Designing a Minibinder for a Photobacterium Fimbrial-Type Adhesion Protein

The surface our binder covers combines a short helical stretch, strands bearing isoleucines and a lysine, and a glycine-containing loop. It belongs to a fimbrial-type adhesion domain-containing protein from Photobacterium. Every structure and binding effect discussed here is computed, not measured.

Target sequence: MSVNKIAFAVLLLSSNYAMAHTAEVTVNISGNIISPGCTVNDNNDETVDFETVDTGQVITGIITETVPVVIDCEMPEIIAGINIKYNPIDTLGSSNGILSTNNEELGIKLLVEGSNLAFDQNYSIDIGNEKQYIHDVTAILIYIGDGSYKDLNPGEFTSKLRITLTYY

Starting binder, 73 residues: MTREERAERFAAFLAELLRLGAITPDLRRVIDEEFERNGGYEEMVNAVAFNLQFRPNLSEETKEEVRRAAARQ

Here is the predicted structure of the unmutated complex.
Amino acid sequence: MSVNKIAFAVLLLSSNYAMAHTAEVTVNISGNIISPGCTVNDNNDETVDFETVDTGQVITGIITETVPVVIDCEMPEIIAGINIKYNPIDTLGSSNGILSTNNEELGIKLLVEGSNLAFDQNYSIDIGNEKQYIHDVTAILIYIGDGSYKDLNPGEFTSKLRITLTYY
Amino acid sequence: MTREERAERFAAFLAELLRLGAITPDLRRVIDEEFERNGGYEEMVNAVAFNLQFRPNLSEETKEEVRRAAARQ
């Protein structure tokens, strides 16, 4: 018996399939699993812009902006405590609640709740059962030079503040 | 207070800051120019006293004397 006759018989058996119509679809299943907690400023960086300020006004005025610090908690009832900590970034010479800038004669004085902001200190937020807390910082331009105010070069100035939220 | 009375009191305030060594003659001139432009007596007394608190070349004793001088205004 040749192997070719067996192969032919198998092919004839396969031709008895019923007339079936098939359709296939893909179902995409997705979701998002979150861990309930707190965020500060929606975990987004903020930009505070003093815009344009006259050099004379830095010495003779109180030039302020608000640094927003908005804490949102998904499940405030499970939060036992909230701490906020503030640190300068990449600005040598920052101390005593004063940010240094790229301008050696210009600093940014920081206040929180009307008091001097202490860097690297945990500020406890007085928590209730609110979903949102506001802990805004006041930023004040100051001349920190020891010479003539005319040494305050015009131009753009920058500084950076790290805000660290800790909750438990 | 009249404009002349404010100008005299502000000049006396700046003269006291000069005497204390808290400001230089050049800085006084700039403050005088801003006062003539804006004329906000109380605001400028407070702003000048505030800004001087952050000068690294001033002693804490001098900064305290500046605060006292501003409080007398």
């Amino acid at each position: 018996m040749s192997v070719n006759k067996i192969a032919f018989a198998v092919l004839l058996l396969s031709s008895n399939y019923a007339m079936a119509h098939t359709a296939e679809v893909t179902v995409n299943i997705s979701g998002n699993i979150i861990s309930p907690g707190c965020t500060v400023n929606d975990n987004n960086d903020e930009t505070v812009d003093f815009e344009t300020v006259d050099t004379g006004q830095v010495i003779t005025g109180i030039i302020t902006e608000t640094v927003p610090v908005v804490i949102d908690c998904e499940m405030p009832e499970i939060i036992a405590g909230i701490n906020i900590k503030y640190n300068p970034i990449d600005t040598l010479g920052s101390s005593n609640g004063i940010l240094s800038t790229n301008n050696e004669e210009l600093g940014i004085k920081l206040l929180v709740e009307g008091s001097n902001l202490a860097f690297d200190q945990n500020y406890s937020i007085d928590i209730g059962n609110e979903k949102q807390y506001i802990h805004d910082v006041t930023a004040i331009l100051i001349y920190i030079g020891d010479g003539s105010y005319k040494d305050l070069n015009p131009g753009e100035f920058t500084s950076k503040l790290r805000i660290t939220l800790t909750y438990y | 207070m009249t404009r002349e009375e404010r100008a005299e009191r502000f000049a006396a305030f700046l003269a006291e800051l000069l005497r204390l060594g808290a400001i230089t003659p050049d800085l006084r001139r700039v403050i005088d120019e801003e006062f003539e432009r804006n004329g906000g007596y109380e605001e400028m007394v407070n702003a000048v006293a505030f800004n001087l608190q952050f000068r690294p070349n001033l002693s804490e004793e001098t900064k305290e004397e500046v605060r006292r001088a501003a409080a007398r205004q």

The binder engages through its second and third helices and the following loop. Each candidate is built on the incumbent, the best design so far, and is discarded unless it improves on it. Target residues are labelled as such; all others are the binder's.

1. My prediction is that N51->W/F54->M/P56->F weakens binding greatly. No reliable bound structure emerges. In the incumbent, N51 on helix 3 hydrogen-bonds to the backbone of target V58, I59 and G61, F54 lies against target I98, K109 and I142, and P56 touches the target's loop. Tryptophan probably cannot reproduce the amide's bonds, though any of the substitutions could be responsible.

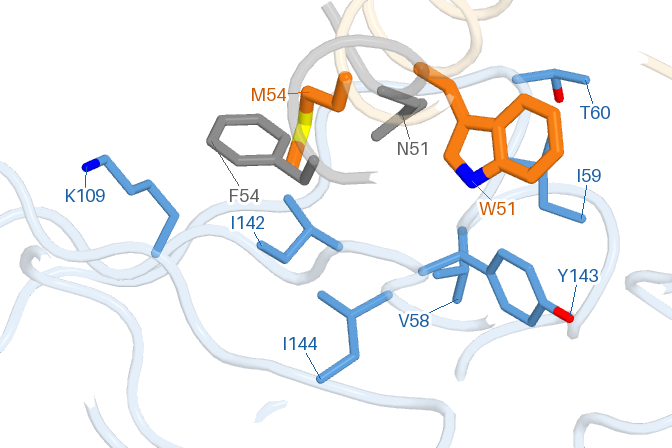
N51->W/F54->M laid onto the earlier pose near target V58, I59, K109 and I142, with old side chains gray, new ones orange and target residues blue. Each close-up shows one of several predicted models, with close polar atoms joined by dashes; a bond that most other predictions lack is treated as absent in the text.

2. The F54->I variant's predicted grip is far looser than before. Its placement is uncertain. Isoleucine is hydrophobic but shorter and branched near the backbone, so it may fail to span target I98, K109 and I142 as the flat ring does.

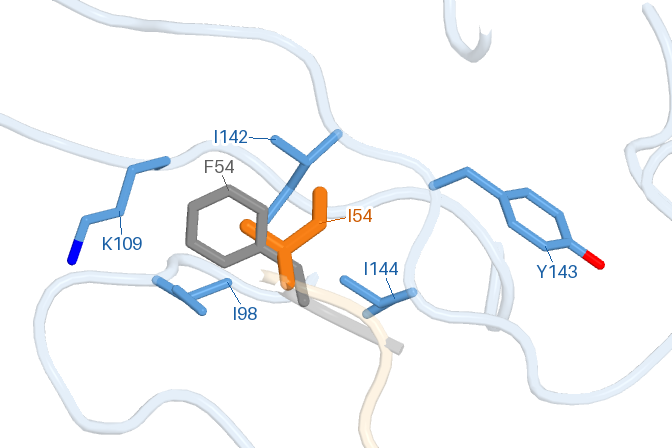
F54->I overlaid on the earlier pose, with target I98, K109 and I142.

3. Once N51->Q/R55->V is in place, the binder is expected to bind much more tightly. Q51 keeps the hydrogen bonds to the backbone of target V58 and G61, and trades that to I59 for bonds to L141 and Y143. In the loop, V55 gives up arginine's bonds to target G145 and G147 but rests against Y143 and D146. Glutamine's extra reach plausibly bridges the target's helix and strand, although neither substitution is tested alone. This becomes the incumbent.

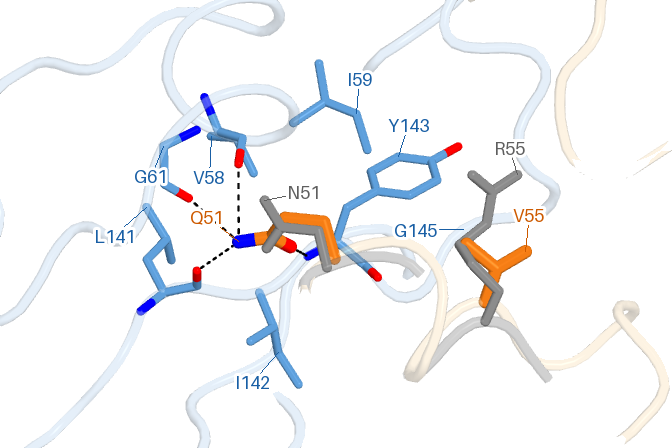
N51->Q/R55->V with target V58, G61, L141 and Y143.

4. With Q51->F/P56->K, the binder is predicted to hold the target far less firmly. The modelled complex is unreliable. Phenylalanine cannot make the amide's hydrogen bonds, a likely cost, while lysine replaces a proline that touched target I144.

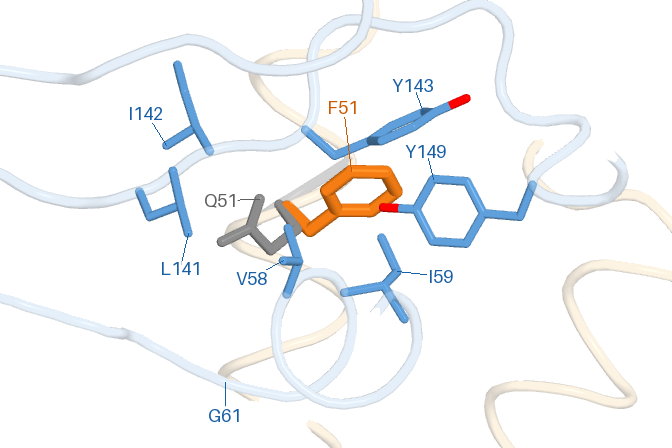
Q51->F superposed on the earlier pose, among target V58, G61, L141 and Y143.

5. As for M44->V/A47->K, the binder ends up with much worse computed binding. No convincing pose is found. Both helix 3 positions faced target T60, and A47 also met target G61. Lysine may crowd this close approach, or valine may fall short of methionine's reach.

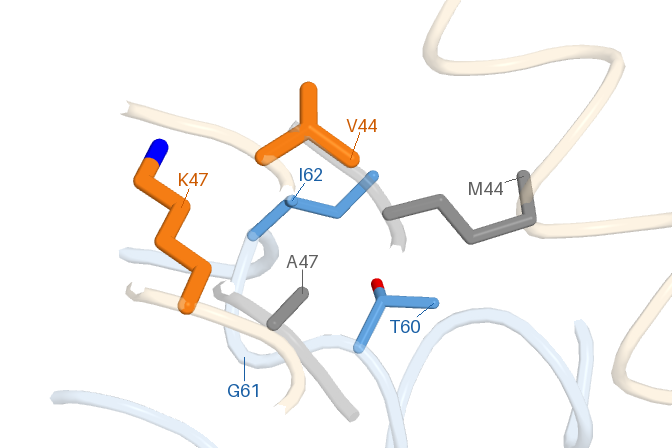
M44->V/A47->K beside target T60, G61 and I62.

6. I expect A47->T/L52->F to weaken binding sharply. The binder has no dependable placement. Threonine adds a branch against target T60 and G61, and phenylalanine enlarges a residue that only grazed target I59. Crowding at either position is plausible.

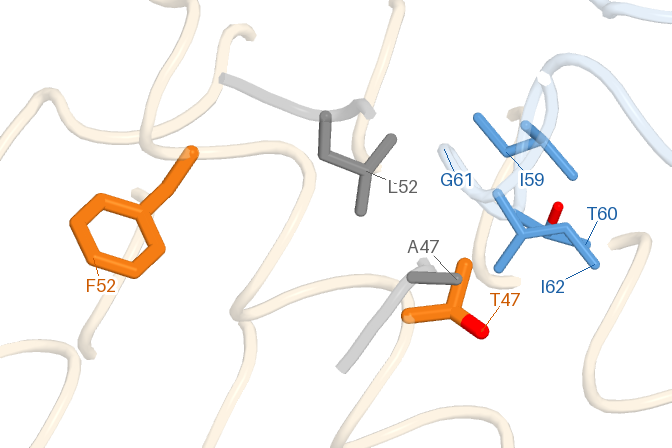
A47->T/L52->F near target I59, T60 and G61.

7. The D26->Q/I31->T variant's modelled grip is much looser. Its pose is unresolved. On helix 2, D26 sat at the margin of target S148 and K150, and I31 leaned on target T60. Losing a negative charge near the lysine, or hydrophobic bulk beside the threonine, could explain the result.

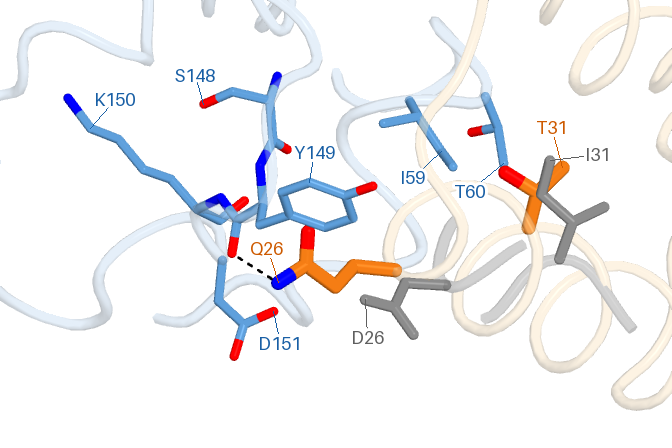
D26->Q/I31->T with target T60, S148 and K150.

8. Once M44->V/Q51->N is made, the binder is predicted to bind far more loosely. No trustworthy complex results. Asparagine presumably loses the reach to target L141 and Y143, but the starting design had a pose with N51. Suspicion therefore also falls on V44, opposite target T60, which candidate 5 shares.

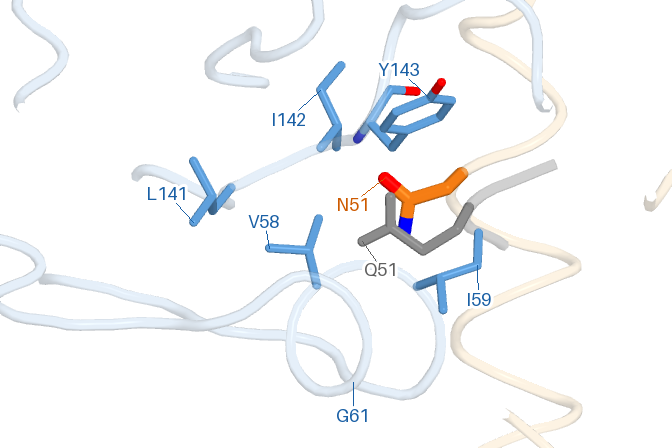
Q51->N set on the earlier pose, with target V58, G61, L141 and Y143.

9. With I31->V/E34->R/V55->H, the modelled binder holds on much less firmly. V31 still meets target T60, and R34 removes a like-charge pairing with target D54 without forming a salt bridge. H55 keeps target Y143 but loses D146. Elsewhere, V48 parts from target T60 and F50 from target I142, so poorer packing may outweigh the electrostatic relief.

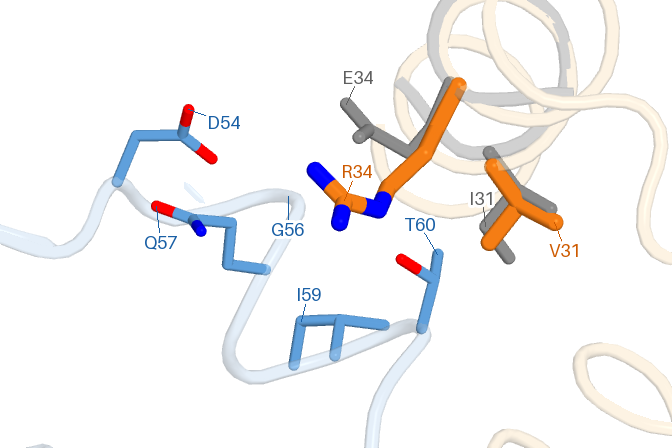
I31->V/E34->R near target D54, Q57 and T60.

10. As for A47->G, predicted binding ends up much worse. Without the methyl group, the residue only brushes target T60, G61 and I62. Contacts shift: E34 gains a hydrogen bond to target Q57, while I31 leaves target T60 and T24 loses its bond to target G147. Lost packing and glycine's weak helix preference may both matter in this setting.

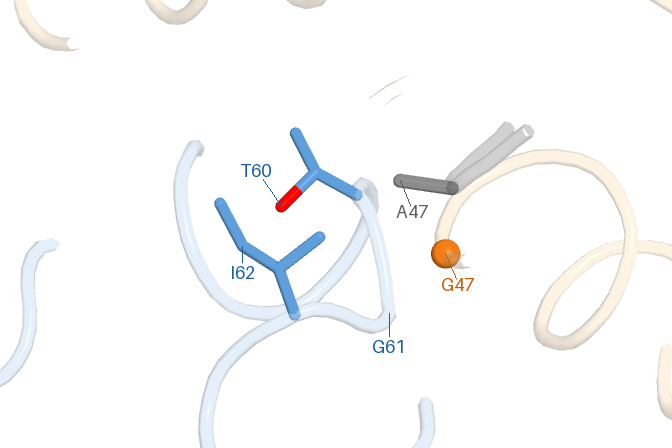
A47->G opposite target T60, G61 and I62.

11. My expectation is that F54->W weakens binding severely. The pose becomes doubtful. Tryptophan is aromatic but larger, and since isoleucine also fares poorly, the site at target I98, K109 and I142 seems to select for shape as well as hydrophobicity.

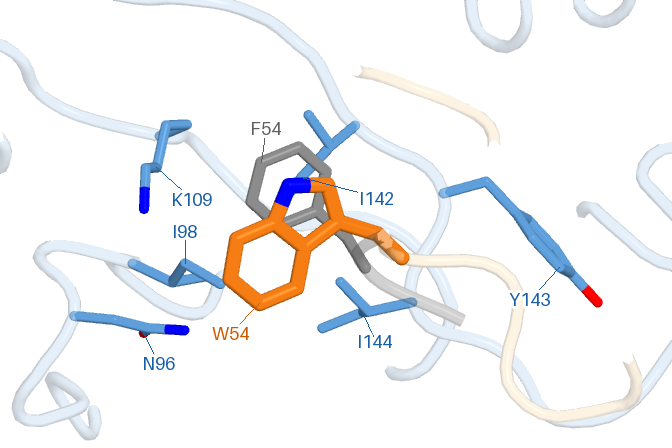
F54->W with target I98, K109 and I142.

12. The I31->M/F50->L variant's computed grip is far looser. No clear binding geometry appears. F50, on helix 3, covered target I62, I140 and I142, and leucine offers that patch less surface. A more flexible methionine beside target T60 may also contribute.

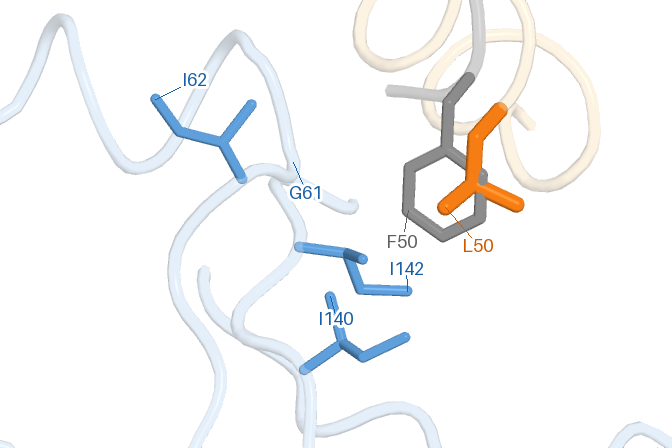
F50->L beside target I62, I140 and I142.

13. Once V30->L/A47->S/F54->G is introduced, the binder should bind much more loosely, by prediction. Its position is again uncertain. Glycine removes the whole ring from target I98, K109 and I142, an obvious suspect. However, leucine also adds bulk at target Y149, and serine puts a hydroxyl by target T60 and G61.

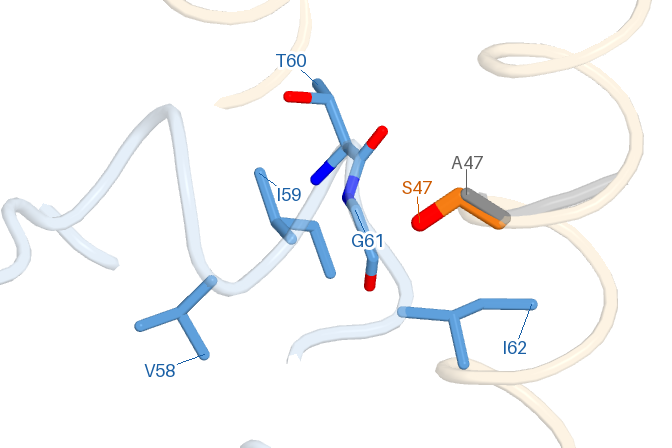
A47->S placed on the earlier pose, near target T60 and G61.

14. With E34->N/V48->F, the binder is expected to hold far less firmly. No credible complex is obtained. Asparagine removes the negative charge near target D54 but shortens a side chain that reached target G56 and T60. Phenylalanine may be too large where V48 met T60.

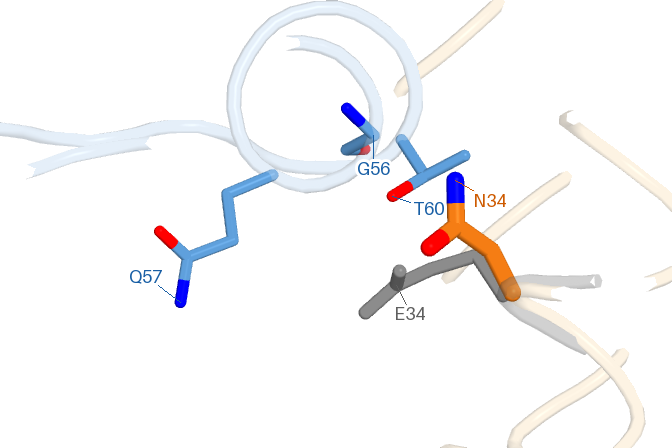
E34->N overlaid on the earlier pose, with target G56, Q57 and T60.

15. As for L27->F/E34->Q/A47->G, the binder ends up with better predicted binding. On helix 2, F27 keeps target I59 but loses Y149. Q34 retains glutamate's length without its charge, ending the like-charge pairing with target D54 and lying along G56, Q57 and T60. V48 gains a main-chain hydrogen bond with target T60, and E43 reaches target I62. Glycine alone was costly in candidate 10, so its partners apparently compensate or let it fit differently. All three substitutions enter the incumbent.

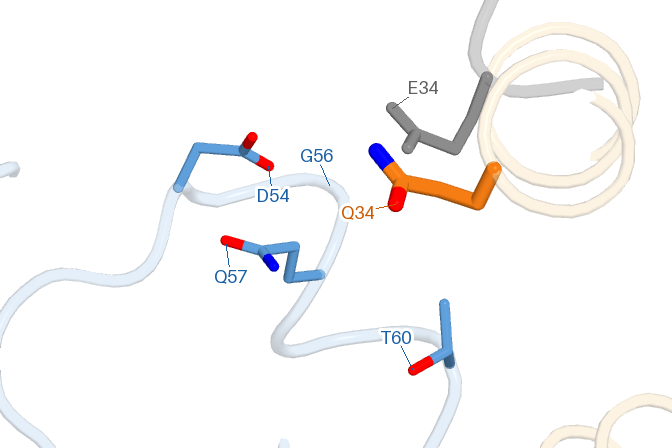
E34->Q with target D54, G56, Q57 and T60.

16. I predict that E43->K/M44->H/F50->V weakens binding greatly. The binder cannot be placed with confidence. The candidate reverses a charge beside target I62, puts a polar ring at target T60, and shrinks the side chain covering target K109, I140 and I142. Their costs cannot be separated.

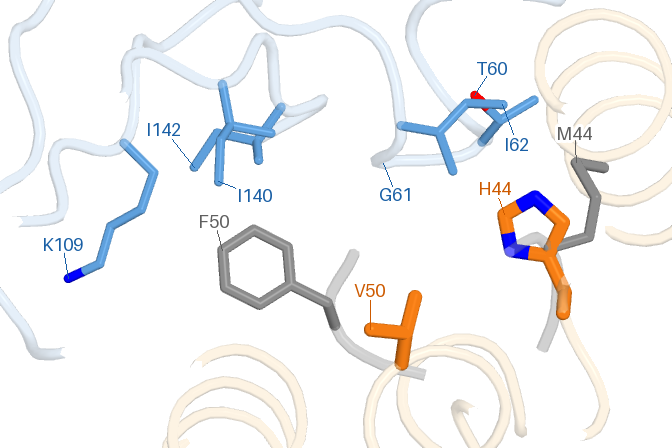
M44->H/F50->V laid onto the earlier pose, with target T60, K109, I140 and I142.

17. The P56->R variant's predicted grip is tighter than before. Proline merely touched target G145. Arginine hydrogen-bonds to the backbone of target I144, makes a main-chain bond with G145, and lies along G145 and D146. These gains seem to outweigh N57's lost bond to target D146. R56 joins the incumbent.

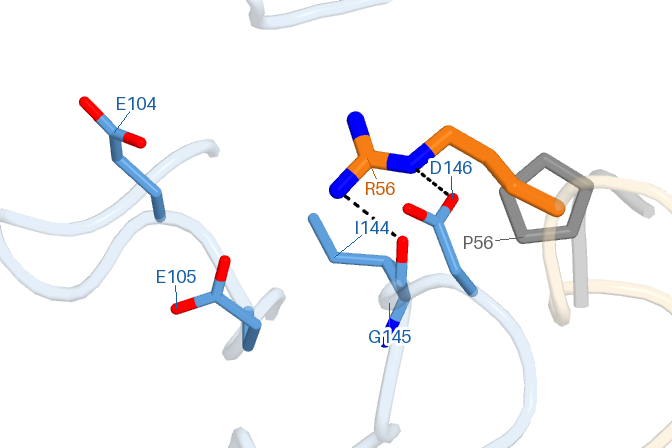
P56->R beside target I144, G145 and D146.

18. Once F50->M/F54->V is in place, the modelled binder binds far more loosely. M50 preserves the contacts with target K109, I140 and I142 and adds G61, whereas V54 keeps only target I142, losing I98 and K109. The missing ring at 54 is the likelier cause, consistent with candidate 2.

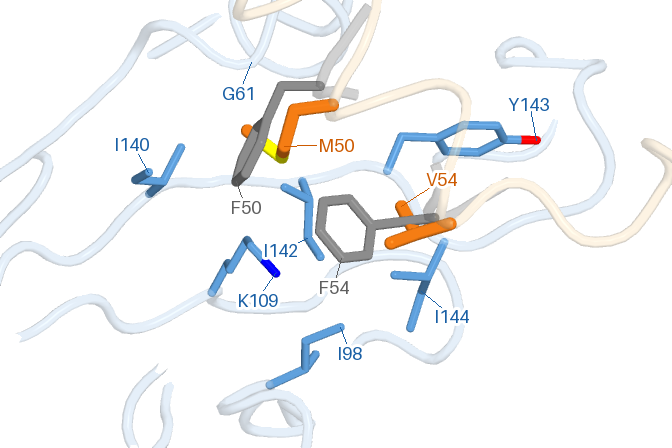
F50->M/F54->V among target I98, K109, I140 and I142.

The best design overall is candidate 17, carrying L27->F/E34->Q/A47->G/N51->Q/R55->V/P56->R. Its interface is modelled with confidence, and its predicted binding is far better than the starting design's.

Final sequence: MTREERAERFAAFLAELLRLGAITPDFRRVIDEQFERNGGYEEMVNGVAFQLQFVRNLSEETKEEVRRAAARQ

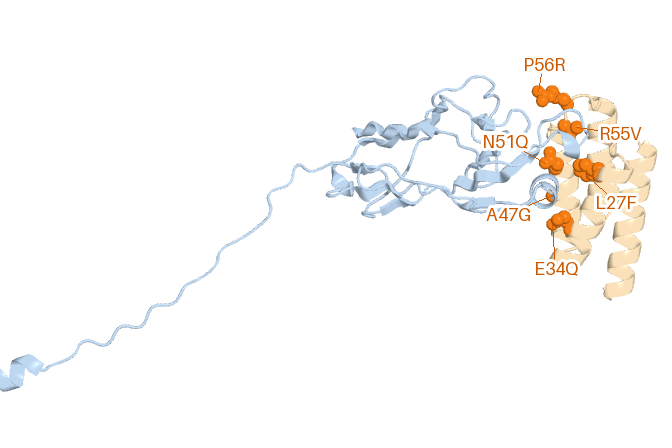
The final complex, with the target pale blue, the binder pale orange and side chains that differ from the start as orange spheres.

What does this target want? On its strands, the predictions favor phenylalanine at binder position 54, against target I98, K109 and I142. They also favor phenylalanine at 50, against target I140 and I142, though that position is never changed alone. At 51 they favor glutamine, whose amide bonds to the backbone of target Y143 in the final model.

Around target I59 and T60, the favored arrangement has hydrophobic F27, V30, I31 and M44, with neutral Q34 nearby and D26 forming a salt bridge to target K150. Along the target's loop, it has compact V55 and hydrogen-bonding R56.

The predictions argue against reshaping F54, placing aromatics at 51, or enlarging residues 47 and 48, although the last two lessons rest on combined substitutions. Glycine at 47 is favored only in the company of F27 and Q34.